# Reading the interface between a minibinder and DsbG

The starting design is a 94-residue minibinder modelled against the thiol:disulfide interchange protein DsbG from Acidithiobacillus.

Target sequence: MVYDFFDPNCVYCAEAFKRELPAIQSGQLTVRYVPVAILAASSLGKAAAILESHAPSHALAIDFQGVMQNGSGGVRAIIPSDQARASIGRNLRLLMQTGNDIVPDLVFRLPDGHVGMIRGLFPVSALDAIVAGQMP

Starting design: GLYVSSENGAAVAALILRILRRIFEFLERLRRSGVPVLEVIDSDDDETLVAQFRRFRGSPEEFARRERRRLRRWGEELSDEEYERLLRLLERAR

Computed backbone of the complex, before any changes:
């Protein structure tokens, strides 16, 4: 399984998402996007808006499209529910366990049981290896 | 990007691997809790699965079985309820 830690204001996270989409759309890869709030004051409210959306994957795509276009775009921040606030805080604690809060952070387990992590934006060739069930 | 993997074995790699396995176990438990969990966004939403199904050119049951097998290779098990929900989604999308 593949987990992608992101901040809603992160341009490199939006690029990572763009690189992941072809494999997702073809049904070769499932990604679980893990929102954290680290880069800006609006990050918490944007992460909550995505999580609390009736269509979270759609809200995520809208957010990243806006960030790619102007760096400060994306979904409009909301006041988070207590549950969303707790969840986003817990996600950051998980990311910090890896040693720092750098995003994007790709954490994965391959079909053979090997685990790995790519910190920062990854080349498409690394993702292609993961999709093939191979260590990049 | 900085790469860390179980194949690049060292004392640091062993510590990081233990942490990564704890992250996986925690996220898996949250998904299975039965409480609506606002932790993660799954890329396999209804729209994505329906689009994949329409390109698949088979029955809802054939697609659902293939999807369950794919997820099992990645260490994921659909519950009976999740599998039946998938079937209903695909039947509506025929």
């Amino acid at each position: 399984m593949v987990y992608d830690f992101f901040d809603p204001n992160c341009v490199y996270c939006a690029e990572a998402f763009k690189r992941e989409l072809p494999a997702i759309q073809s049904g070769q890869l499932t990604v679980r996007y893990v929102p954290v709030a680290i880069l800006a004051a609006s990050s918490l409210g944007k992460a909550a808006a995505i999580l609390e959306s009736h269509a979270p994957s759609h809200a995520l795509a809208i957010d990243f499209q806006g960030v790619m276009q102007n760096g400060s775009g994306g979904v409009r921040a909301i006041i988070p529910s207590d549950q969303a606030r707790a969840s986003i805080g817990r996600n950051l604690r998980l990311l910090m366990q890896t040693g720092n809060d750098i995003v994007p952070d790709l954490v994965f387990r391959l079909p053979d049981g090997h685990v790995g992590m790519i910190r920062g934006l990854f080349p498409v060739s690394a993702l292609d290896a993961i999709v093939a069930g191979q260590m990049p | 990007g900085l790469y860390v993997s179980s194949e690049n074995g060292a004392a640091v790699a062993a510590l990081i691997l233990r942490i990564l396995r704890r992250i996986f176990e925690f996220l898996e438990r949250l998904r299975r809790s039965g409480v609506p969990v606002l932790e993660v966004i799954d890329s396999d939403d209804d729209e994505t699965l329906v689009a994949q199904f329409r390109r698949f050119r088979g029955s809802p049951e054939e697609f659902a079985r293939r999807e369950r097998r794919r997820l099992r290779r990645w260490g994921e098990e659909l519950s009976d309820e999740e599998y039946e929900r998938l079937l209903r989604l695909l039947e509506r999308a025929r």

The binder's first helix lies across the target's strands and the helix carrying target L94. The following loop pairs its backbone with target V31 and Y33, while the second and third helices add contacts near target G27 and P111.

All structures and effects here are computed, and none has been confirmed by experiment. Each variant is compared with its parent, the best design so far, and mutations always refer to the binder.

## The helical contacts

The predicted effect of V4F/F26Y/W74M on binding is strongly unfavorable. In the parent, V4 rests on target M117, F26 on target R90 and L94, and W74 on target R109, L110, P111 and I130. Methionine may cover that patch poorly, but the variant has no reliable pose to check. The starting design remains the parent.

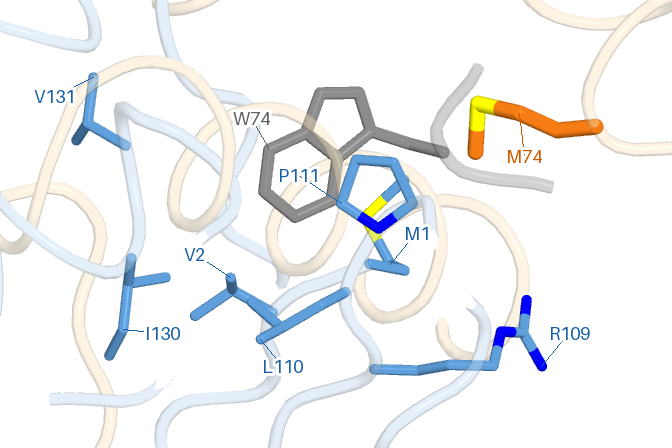
W74M is laid onto the parent's pose near target R109, P111 and I130, with the old side chain gray, the new one orange and target residues blue. The close-ups each come from a single predicted structure, whose polar contacts are dashed; the discussion ignores those that don't recur across predictions.

The L27M/R55F variant is predicted to bind far less strongly than the parent. Binder L27 normally lies against target Y3 and L94, and binder R55 hydrogen-bonds to the backbone of target Q25. A phenylalanine side chain cannot make that bond, though the variant's placement is too uncertain to assign blame.

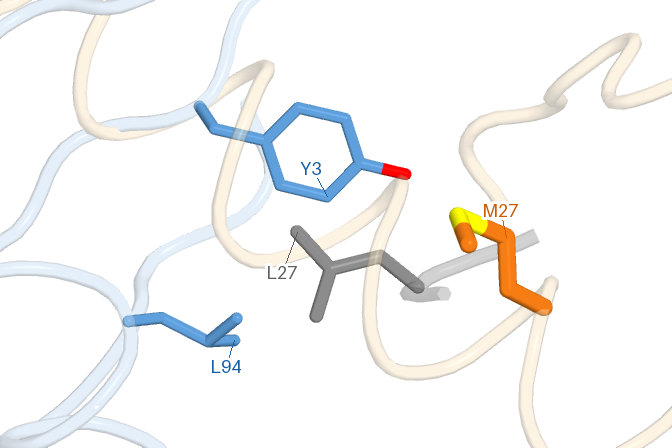
L27M is overlaid on the parent's pose beside target Y3 and L94.

## The central loop and its flanking contacts

Honestly, the I41V/S43E/R73V mutant looks like a large step backward in the prediction. The parent's I41 nestles among target F6, Y33, P35, I50 and L51, S43 hydrogen-bonds to the backbone of target V31, and R73 only grazes target P111. No dependable pose emerges, but valine may underfill the pocket and glutamate may crowd the strand.

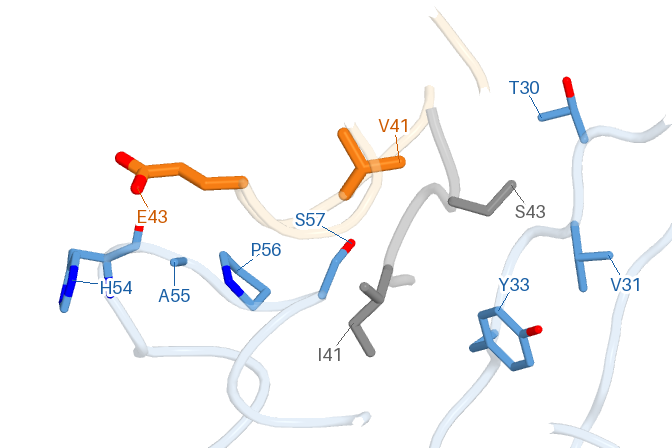
I41V and S43E are placed on the parent's pose near target V31, Y33 and P56.

For F24Q/S43I/D44N, the computed effect on binding is very unfavorable. Binder F24 ordinarily covers target M1, Y3 and V107 through R109, while binder D44 hydrogen-bonds to target T30. The new contacts are unresolved, but losing both an aromatic ring and the S43 hydroxyl is plausibly costly.

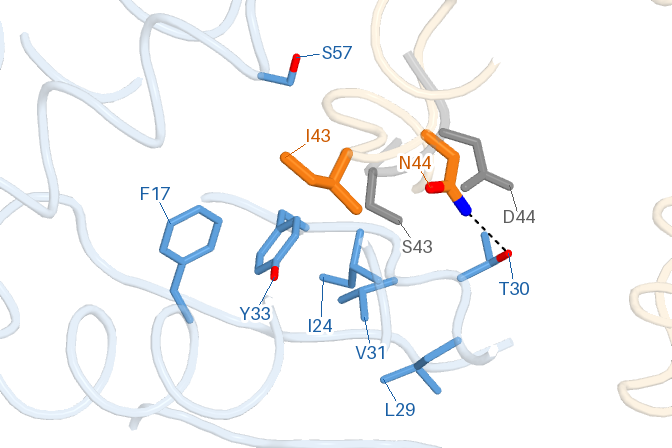
S43I and D44N appear with target I24, T30 and V31.

The V4I/I41Q/D42Y variant is expected to bind much more weakly than the parent. It puts a polar amide where I41 fills a hydrophobic pocket and removes the charge that pairs binder D42 with target R32. Either could explain why it finds no convincing placement.

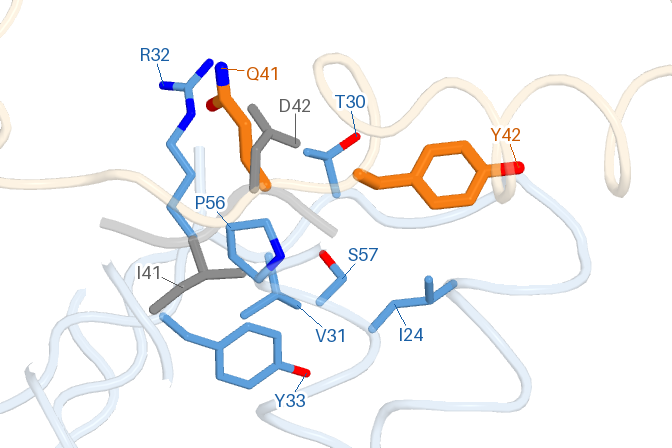
I41Q and D42Y are superimposed on the parent's pose by target R32, Y33 and S57.

The Y3R/L17F/I23K mutant looks like a major setback as modelled. In the parent, binder Y3 touches target I118, A126 and P136, L17 meets target V115, and I23 meets target L94. Charges probably suit these nonpolar surfaces poorly, although the new arrangement is uncertain.

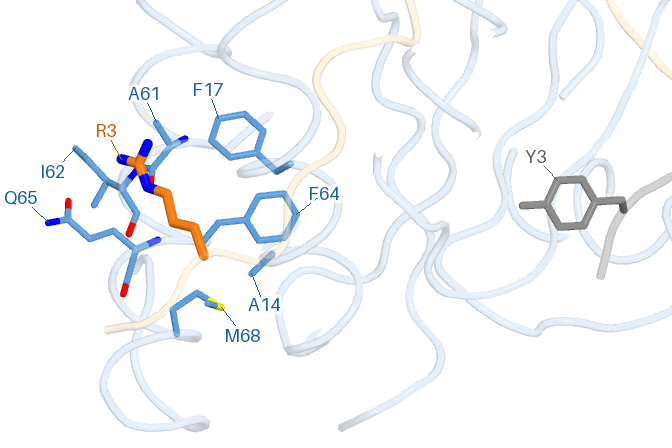
Y3R, laid onto the parent's pose, is shown with target F17, F64 and Q65.

The effect of R22K/E39L/I41P on predicted binding is sharply negative. The parent's R22 merely brushes target Q97, but E39 hydrogen-bonds to target S87 and forms a salt bridge with target R90. Leucine can do neither, and proline lacks the backbone NH that position 41 may need to pair with target Y33. No trustworthy pose tests these ideas.

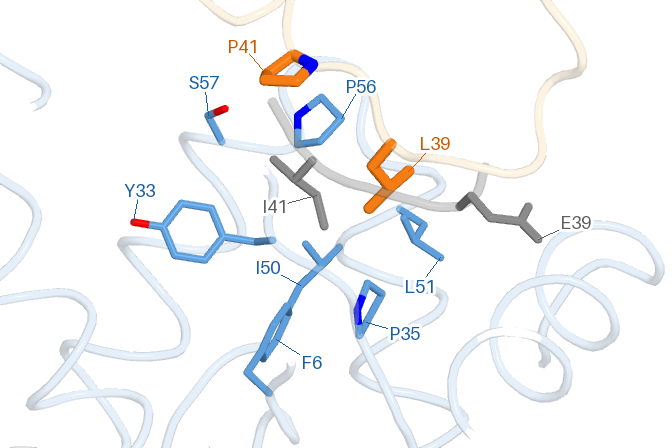
E39L and I41P are set on the parent's pose near target Y33, P35 and L51.

With L20H/V37T/R55P, modelled binding is far weaker than the parent's. Binder L20 lies on target V107 and V115 through M117, whereas binder V37 has no lasting contact. Histidine may be too polar here, and proline may disturb the second helix while giving up the bond to target Q25. The variant's position is unresolved.

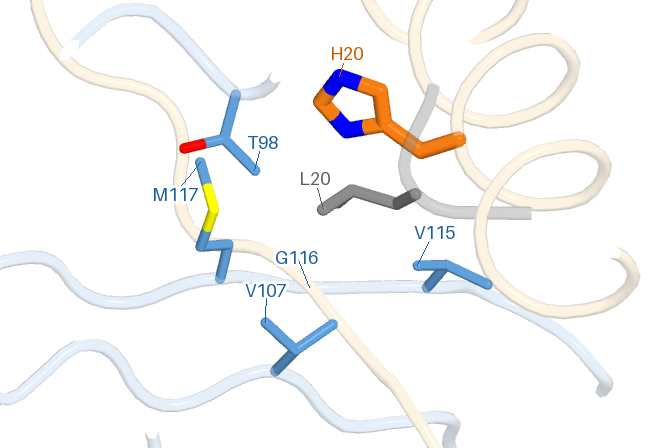
L20H is shown among target V107, V115 and M117.

## The amino terminus and the target's sheet

Frankly, the Y3L/F24K mutant looks much worse in the prediction. Both mutations remove aromatic rings that rest on the target, and no clear pose remains. Lysine at 24 would also bring positive charge near target R109, a possible further penalty.

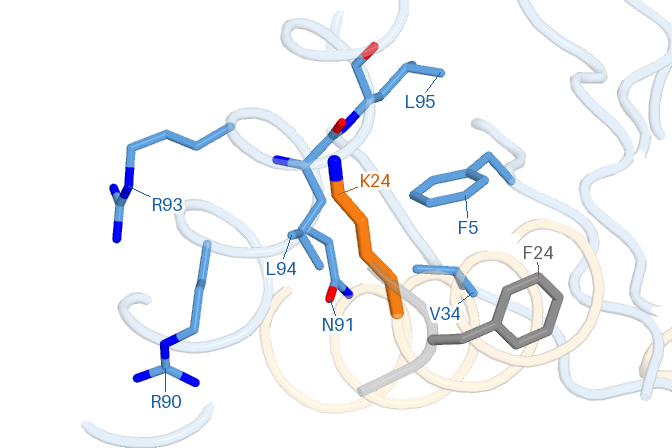
F24K, overlaid on the parent's pose, appears with target F5, V34 and L94.

The predicted effect of L2E/E39N/V40I on binding is favorable. Binder E2 keeps the backbone hydrogen bond to target R119 and adds packing and a salt bridge there. N39 gives up the salt bridge to target R90 and the hydrogen bond to target S87, but retains its backbone bond to target N91. Position 40 shifts from target V34 to R32, and binder W74 gains contact with target M1. The new charge pair may help, though no mutation is tested alone. This variant becomes the parent.

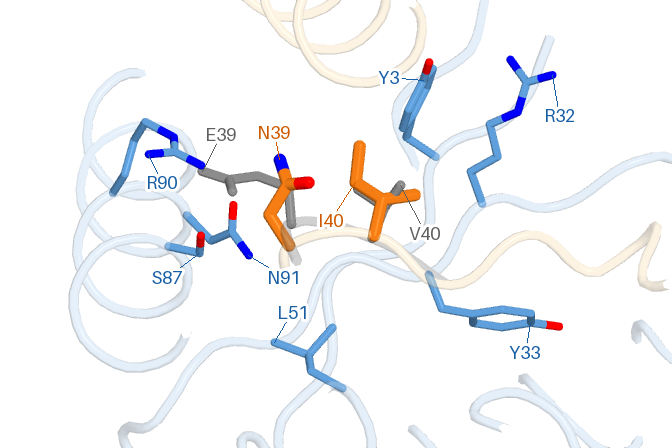
E39N and V40I are drawn with target R32, S87, R90 and N91.

The E2I/V4L/D42A variant is computed to bind far less strongly than its new parent. It removes the carboxylates that pair with target R119 and R32, and enlarges the side chain against target M117. Lost charge pairing is a possible cause, but there is no reliable pose to confirm it.

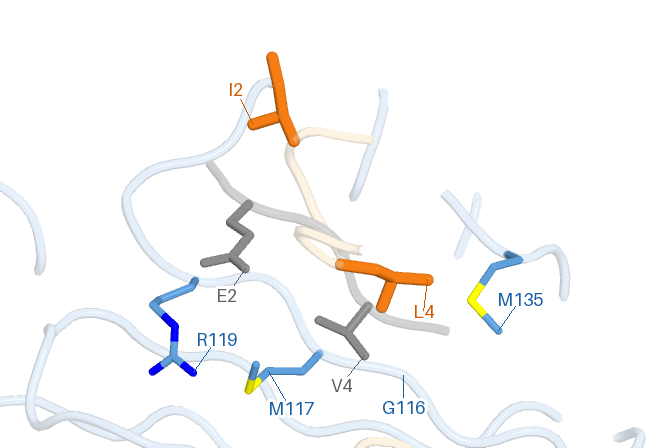
V4L and E2I are shown beside target M117 and R119.

Honestly, the F24Y/R31W mutant looks like an improvement as modelled. Y24 keeps the phenylalanine's contacts, reaches target V107 and V115, and hydrogen-bonds to the backbone of target M1. W31 still lies against target R32, but without placing one positive charge beside another. Either change could contribute.

Elsewhere, binder I23 gains contact with target Q97 and binder L27 with target V34. Binder L17 and L20 loosen from target V107 or V115, and D42 loses its salt bridge to target R32. Both mutations are carried into the new parent.

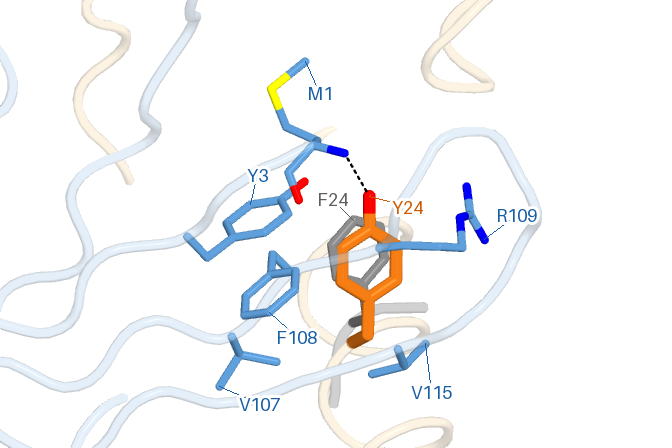
F24Y is surrounded by target M1, Y3, V107 and R109.

## The helix faces and the adjoining loop

For I23T/F26D/S43F, the expected effect on binding is strongly unfavorable. The parent's I23 and F26 cover the target helix around L94, and smaller polar residues probably cover it poorly. Phenylalanine also replaces the small hydroxyl-bearing side chain beside target V31. The variant cannot be placed with confidence.

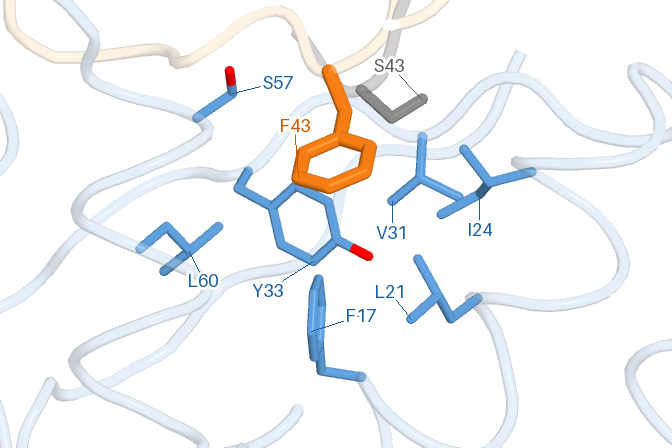
S43F appears near target I24, V31 and Y33.

The Y24F/N39P variant is predicted to bind much less strongly than the parent. F24 loses the hydrogen bond to target M1 and the contact with target V115. P39 touches target S87 and makes a backbone bond to target N91, both only grazed by this parent's N39, but neighboring L38 loses target E52, Q83 and S87. Binder E28 gains bonds to target Y3 and R32, apparently without compensating. The missing hydroxyl, a shifted loop or both may be responsible.

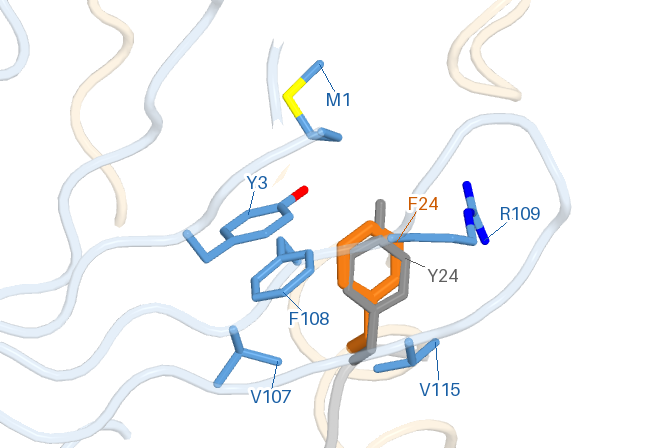
Y24F is drawn with target M1, Y3 and V115.

The L17M/Q52Y mutant looks like a large loss in computed binding. Binder L17 now scarcely reaches target V115, while Q52 hydrogen-bonds to the backbone of target I24 and touches target G27. A bulky tyrosine may not reproduce that geometry, though no firm pose separates the two mutations.

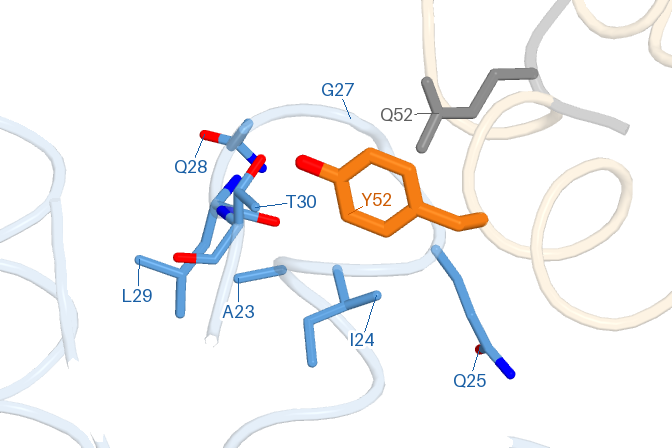
Q52Y is laid onto the parent's pose near target I24, Q25 and G27.

The modelled effect of L30A/W31R/W74Y on binding is unfavorable. A30 and R31 lose steady contact with target R90 and R32, respectively. Y74 keeps target P111 and makes a backbone hydrogen bond to target R109, but no longer covers target L110, I130 or V131. The binder's amino terminus gains contacts, while Y24 loses target M1 and L27 loses target L94. Reduced packing plausibly outweighs the gains, and the parent stays.

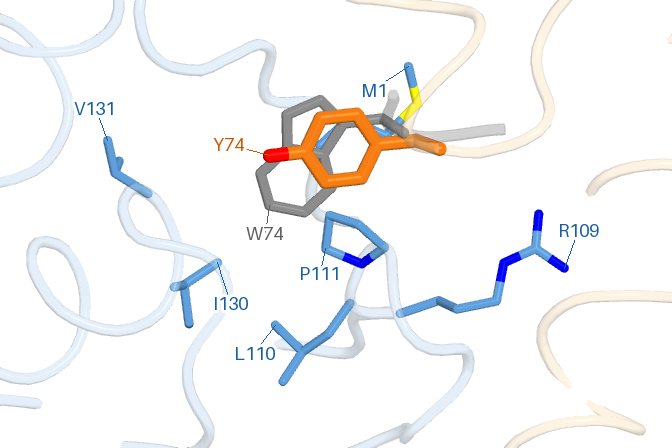
W74Y is shown with target R109, P111, I130 and V131.

## The interface as a whole

The best design carries L2E/F24Y/R31W/E39N/V40I and is predicted to bind far better than the start, with a confidently modelled interface.

Final design: GEYVSSENGAAVAALILRILRRIYEFLERLWRSGVPVLNIIDSDDDETLVAQFRRFRGSPEEFARRERRRLRRWGEELSDEEYERLLRLLERAR

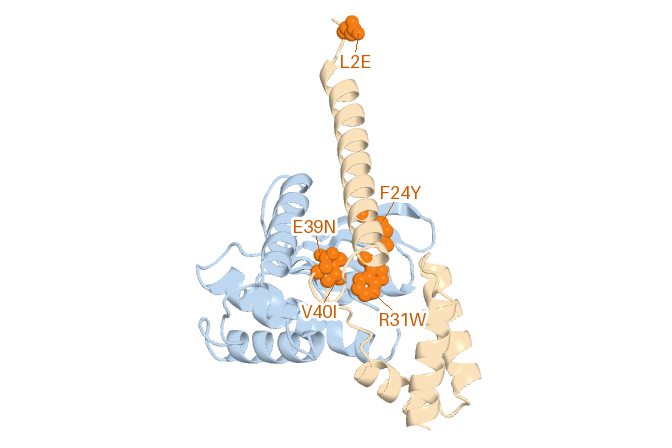
The final complex shows the target in pale blue, the binder in pale orange and the side chains that differ from the start as orange spheres.

The predictions favor a hydrophobic face on the binder's first helix, built from L20, I23, F26, L27 and L30. They also favor tyrosine at 24, combining ring packing with a hydrogen bond to target M1, together with an uncharged aromatic at 31 against target R32.

In the loop, the favored pattern is a pocket-filling isoleucine at 41 and a small hydrogen-bonding serine at 43, both with backbones paired to the target strand. Polar Q52, R55 and R70 on the binder engage the target backbone, and W74 supplies broad aromatic coverage. Binder E2 and N39 make no firm contacts in the final model, so their value is less clear.

Because mutations come in groups, these preferences are inferences. With that limit, the predictions argue against polar or charged replacements on the hydrophobic face, bulk at 43, smaller side chains at 74, and proline in the contact loop or second helix.